Changing a minibinder against an archaeal RelE/StbE

The target is the mRNA interferase RelE/StbE from Archaea.

Target sequence: MSYSLFISSECKKEIKKLTRKNVQLENILEKKIKDILENPTRFKPLRNELAGHYRVHIMTSFVLIFTVDLEERTVSLVHFSHHDDAYKR

Starting binder: GLSFEEEVEELLRSLDLDDIDAAAEAIAEFIEEEGFMGDEDDIRSLREALGKAAARVARGNPELRERILRAAERALEILRARR

In silico complex, binder last:
């Protein structure tokens, strides 16, 4: 049973901006999203200020943040950025 | 903030390389906490990053570099097996 995908408008802009000149990143991101949707609960949730959120690296330089709604079976992509920027709050 | 490469270098400097299995477990745990899925795209990217970090940490000591790389490869095997 698969999960539905929601992408916030802010996250869509971030993805478009970062993948514009990077076909490899775009392809890997698409594969990762597909894998997330197949089994989103296999990932460790974040702690502290991002509790309830999940983090997945895309290559070593990028981070995708998402949430999972088990009842609605929805994965929501919230943030996509360079690893260095993700450390800033 | 610290780059991923800088975090990896700090981790590698902290390892007890007299125990390769323990060092490999520490590297694997760090990788899992960072949010890597452990698929082949991740393994490829991590191997490159770990190799670069090993070279920087070892700085002209080839025996040290080889021990770091051995622990790193074991860690990637652990990550792949847990996937």
């Amino acid at each position: 049973m698969s999960y539905s995908l929601f992408i916030s408008s802010e996250c869509k802009k971030e993805i478009k901006k970062l993948t514009r000149k990077n076909v490899q990143l775009e392809n890997i991101l698409e594969k990762k999203i597909k894998d997330i949707l197949e089994n989103p609960t296999r990932f460790k949730p974040l702690r502290n200020e991002l509790a309830g959120h999940y983090r997945v690296h895309i290559m070593t330089s990028f981070v995708l943040i998402f949430t999972v709604d088990l009842e609605e079976r929805t994965v929501s992509l919230v943030h996509f950025s360079h690893h260095d920027d993700a450390y800033k709050r | 903030g610290l780059s991923f490469e800088e975090e990896v270098e700090e981790l590698l400097r902290s390892l007890d390389l007299d125990d390769i299995d323990a060092a490999a477990e520490a590297i694997a745990e760090f990788i899992e906490e960072e949010g890597f899925m452990g698929d082949e795209d991740d393994i490829r990217s991590l191997r490159e990053a770990l190799g670069k970090a090993a070279a920087r940490v070892a700085r002209g000591n080839p025996e040290l570099r080889e021990r770091i790389l051995r622990a790193a490869e074991r860690a990637l095997e652990i990550l792949r097996a847990r996937r």

All structures here are predicted, and every outcome is computed from their interfaces rather than measured.

How does the starting binder fare with F36L in its central loop and D42N in helix 3?

Result: It ranks far lower, with no reliable placement on the target. Phe36 had rested against the target's His57 and Thr60, and Asp42 formed a salt bridge with the target's Lys32. Losing the ring, the charge or both may be responsible.

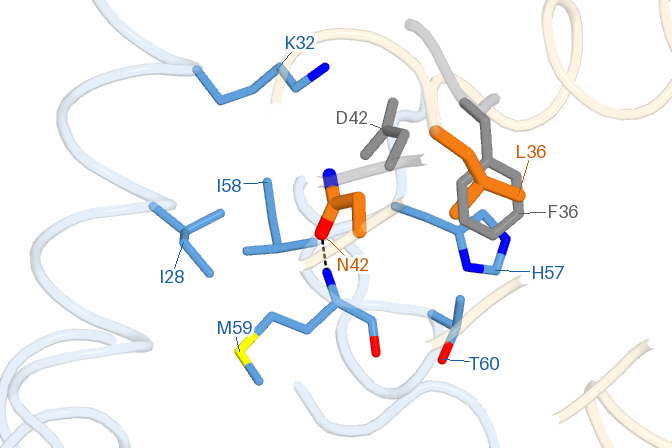
F36L and D42N near target Lys32, His57 and Thr60, with old side chains gray, new ones orange and target residues blue. The close-ups each come from a single predicted structure, whose polar contacts are dashed; the discussion ignores those that don't recur across predictions.

What follows from F36Y, S45H in helix 3 and A72S in helix 4?

Result: Binding is less likely, by the model, and the arrangement is uncertain. Tyrosine adds a polar hydroxyl to the ring beside the target's His57, while histidine may crowd the target's Met59, where Ser45 sat. Ala72 had no consistent contact.

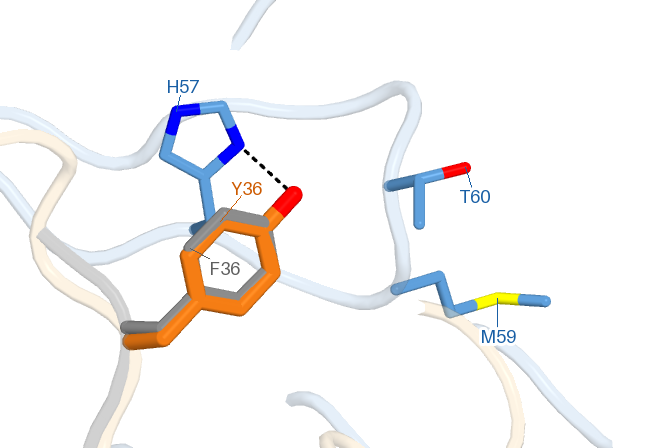
F36Y with target His57, Met59 and Thr60.

Where do E34R in helix 2, D39E in the central loop and A49V in helix 3 leave the design?

Result: Its rank is about the same. Arg34 keeps a backbone hydrogen bond with the target's His57 but brings positive charge near the target's Arg55. Glu39 preserves the salt bridge to target Lys32, and Val49 fits more closely against target Thr60. The salt bridge from Glu33 to target Lys44 disappears, so gains and losses may cancel. The starting binder is kept.

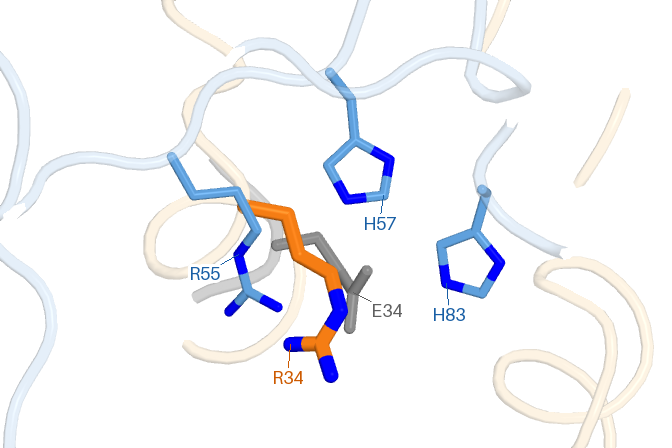
E34R with target Arg55, His57 and His83.

How does a variant with S3R near the N-terminus, E34D and D42W compare?

Result: It falls far down the ranking, and the model cannot settle on a complex. Ser3 only grazed the target. Shortening Glu34 could disturb its hydrogen bonds with the target's Arg55 and His57, and tryptophan cannot replace Asp42's salt bridge.

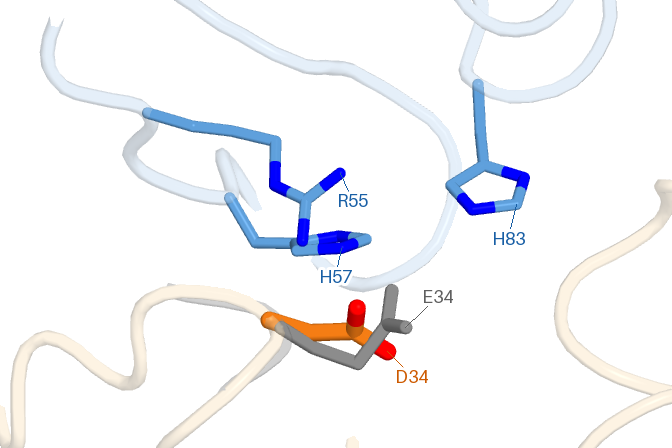
E34D with target Arg55, His57 and His83, the variant overlaid on the earlier design's pose.

What happens with I31L in helix 2 and L50F in helix 3?

Result: This variant is more likely to bind, by the model, and becomes the best design so far. Neither position touches the target consistently, before or after, and Phe4 and Glu34 each give up a contact with target His57. The contacts do not explain the gain, though better packing within the binder might.

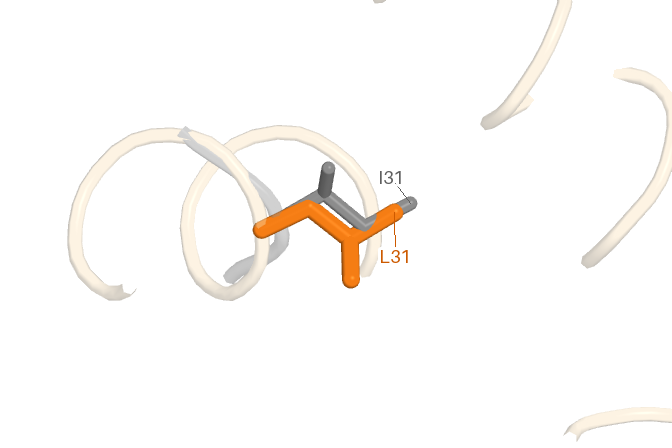
I31L, with no target residue near enough to draw.

With Leu31 and Phe50 carried forward, what do F4T in helix 1 and the loop changes G35W and M37A do?

Result: The design ranks far lower and has no dependable docking position. Phe4 had lain against the target's Thr60 and His83, Gly35 hydrogen-bonded backbone to backbone with its His57, and Met37 nestled among its Lys32, Asp35, Phe43 and Val56. Threonine and alanine offer less nonpolar surface, while tryptophan may distort the loop.

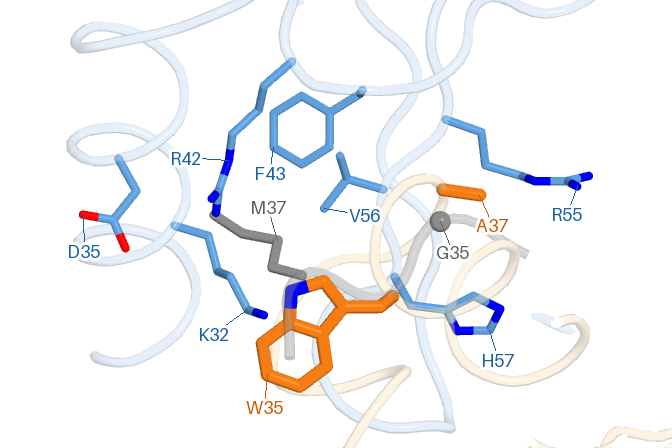
M37A and G35W near target Phe43, Val56 and His57, the variant overlaid on the earlier design's pose.

How do E7G in helix 1, with E33Q and E34I in helix 2, affect the ranking?

Result: It drops sharply, leaving the binder's placement unclear. Glu7 had touched the target's His83. Glutamine lacks the charge that paired Glu33 with target Lys44, and isoleucine's side chain cannot hydrogen-bond to target His57 as Glu34 did.

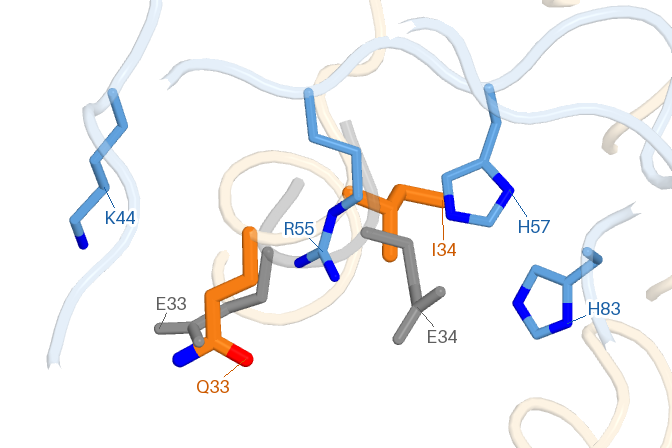
E34I and E33Q with target Lys44, Arg55, His57 and His83.

What comes of G1S at the N-terminus, with E29R and E33D in helix 2?

Result: The model rates binding far more likely, and all three changes join the best design so far. Neither Ser1 nor Arg29 makes a lasting target contact. Asp33 keeps the salt bridge to the target's Lys44 and the backbone hydrogen bond to its Arg55. Elsewhere, Asp42 gains a hydrogen bond to the backbone of target Met59, Ser45 meets target Thr60, and the binder's Arg83 pairs with target Asp35. The shorter acid may seat the binder better, but its effect is not isolated.

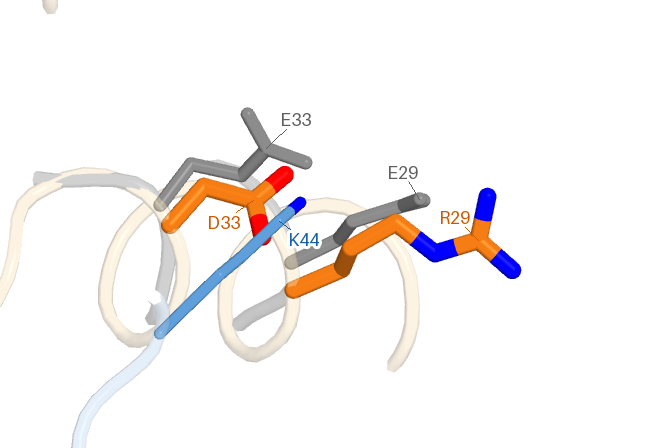
E33D and E29R with target Lys44.

How does this design respond to E34R, F36W and R83S at the C-terminus?

Result: It ranks far lower. Arg34 gives up the salt bridge that Glu34 now makes with the target's Arg55, and Ser83 loses the one to target Asp35. Trp36 reaches target Met59, but Asp42 and Ser45 lose their hydrogen bonds to the target backbone, suggesting that the larger ring displaces helix 3.

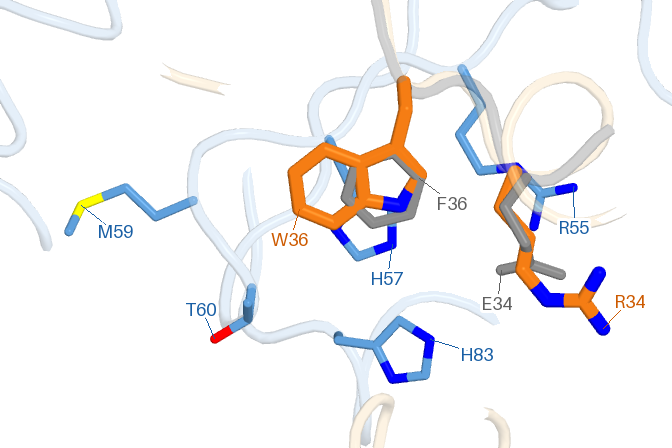
F36W and E34R with target Arg55, His57, Met59 and Thr60.

What is the effect of L2D near the N-terminus, D33E and F36H?

Result: Binding becomes far less likely, by the model, with no well-defined complex. Leu2 had only brushed the target. Glu33 restores the longer acid that faced target Lys44, and histidine offers a more polar ring where Phe36 met the target's His57 and Thr60.

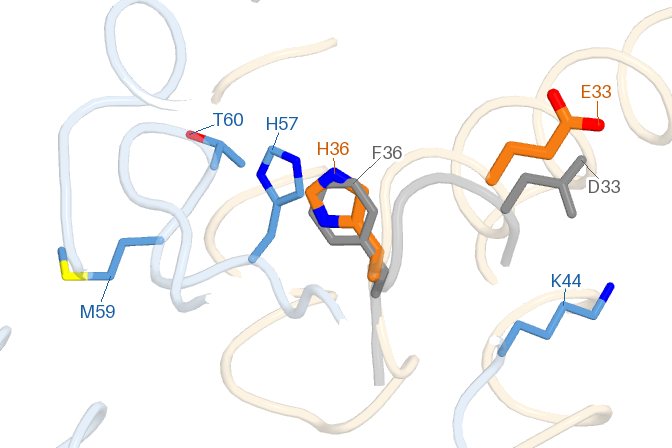
F36H and D33E with target Lys44, His57 and Thr60.

How does the combination of M37G, D42E and S45W fare?

Result: It places far lower, and its docking is unresolved. Glycine removes Met37's side chain from beside the target's Phe43 and Val56. Asp42 and Ser45 had hydrogen-bonded to the backbone of target Met59 and Thr60, where larger side chains may not fit.

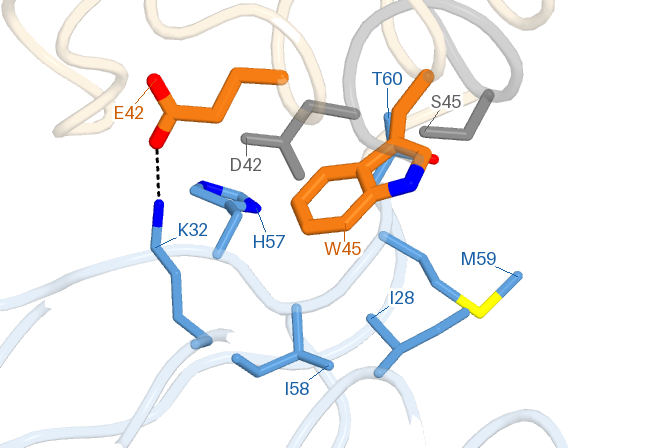
S45W and D42E near target Lys32, Met59 and Thr60.

Where does a variant with E7G, L46N in helix 3 and R83Y land?

Result: It lands far below the best design so far. Gly7 loses a faint touch on the target's His83, and polar Asn46 scarcely reaches target Thr60, against which Leu46 rested. Tyr83 trades the salt bridge with target Asp35 for a hydrogen bond. Asp42 and Ser45 again lose their bonds to the target backbone.

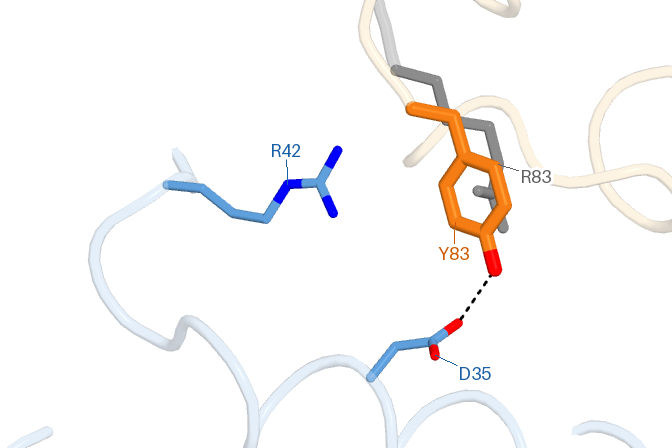
R83Y with target Asp35 and Arg42.

What do F4I, S45F and R83K bring?

Result: They bring a large fall in rank. Ile4 contacts the target's His57 instead of its His83. Phe45 reaches target Ile28 but cannot make serine's hydrogen bond to target Thr60. Lys83 stays positive yet loses the salt bridge to target Asp35, so charge alone seems insufficient there.

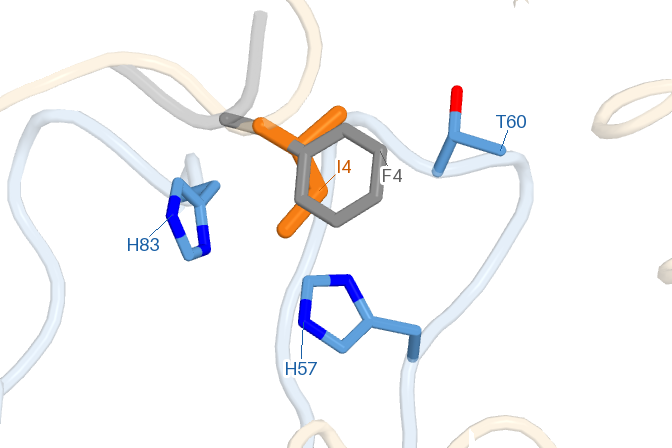
F4I with target His57, Thr60 and His83.

How does the model judge E34R, M37Y and R82Y in helix 4?

Result: It finds binding far less likely and cannot place the binder with confidence. Arg82 had made a backbone hydrogen bond with the target's Arg42. Rigid tyrosine may fit poorly where flexible Met37 lay against target Phe43. Arg34 removes the acid facing target Arg55, although an earlier variant carried it without losing rank.

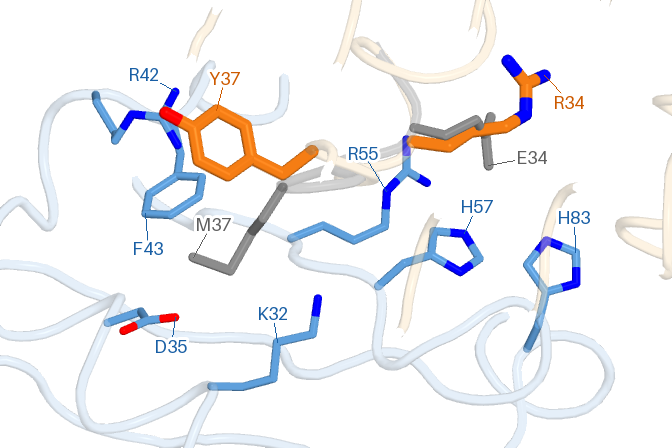
M37Y and E34R near target Phe43, Arg55 and His57, the variant overlaid on the earlier design's pose.

What happens with D33E, S45A and R74E in helix 4?

Result: The variant ranks far lower. Glu33 keeps its backbone bond to the target's Arg55 but loses the salt bridge to its Lys44. Ala45 still touches target Met59 but lacks the hydroxyl that bonded to target Thr60, and Asp42's bond to the target backbone also goes. Position 74 has no regular target contact either way.

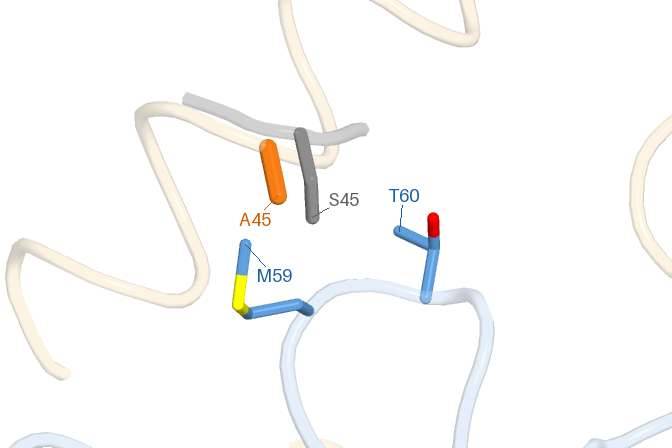
S45A with target Met59 and Thr60.

How do the loop changes L17F and F36E, together with A72S, compare?

Result: Binding is far less likely, by the model, and no trustworthy arrangement emerges. Leu17 and Ala72 had no persistent target contacts. Glutamate puts a charge where Phe36 covered the target's His57 and Thr60, a plausible cause of the drop.

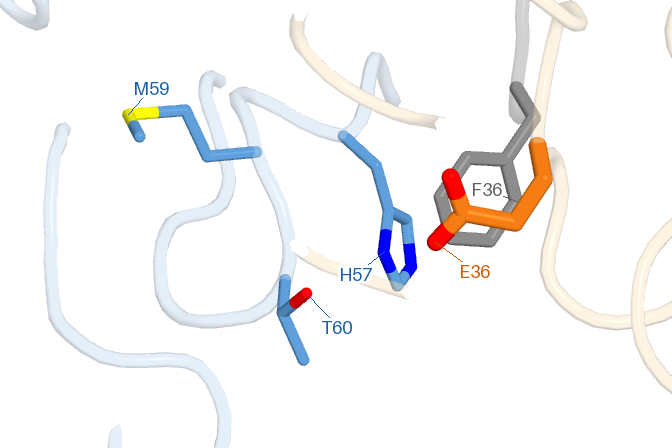
F36E with target His57, Met59 and Thr60.

The best design overall carries G1S, E29R, I31L, E33D and L50F. It ranks far higher than the start and has a confidently predicted interface.

Final binder: SLSFEEEVEELLRSLDLDDIDAAAEAIARFLEDEGFMGDEDDIRSLREAFGKAAARVARGNPELRERILRAAERALEILRARR

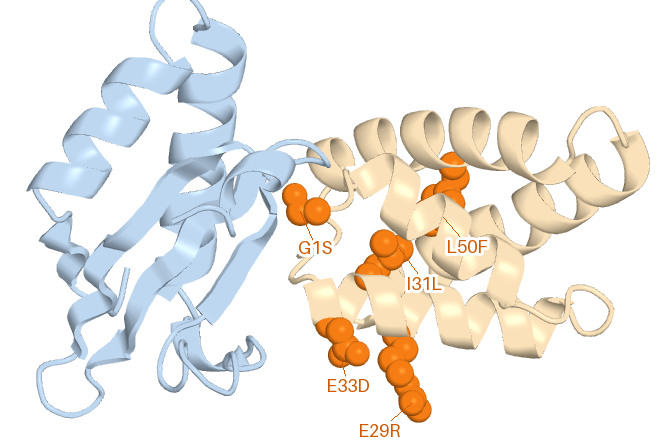
The final complex, with the target pale blue, the binder pale orange and side chains that differ from the start as orange spheres.

What does this target want from a binder? Because the changes came in groups, each preference is an inference. The predictions favor a central loop with Gly35 bonded to the backbone of target His57, Phe36 against target His57 and Thr60, and flexible, nonpolar Met37 beside target Phe43 and Val56. The binder's Phe4 and Leu46 add nonpolar contact at target Thr60.

Around this core, they favor acids facing the target's positive residues: Asp33 for Lys44, Glu34 for Arg55, Asp39 and Asp42 for Lys32, and Asp41 for Lys31. The short, polar Asp42 and Ser45 also bond to the backbone of target Met59 and Thr60, while the binder's Arg83 pairs with target Asp35.

The predictions argue against replacing the binder's Phe36, even with another ring, shrinking or enlarging Met37, adding bulk at 42 or 45, or removing Ser45's hydroxyl. Every variant that replaced Phe4 or Arg83, or returned Asp33 to glutamate, also ranks far lower.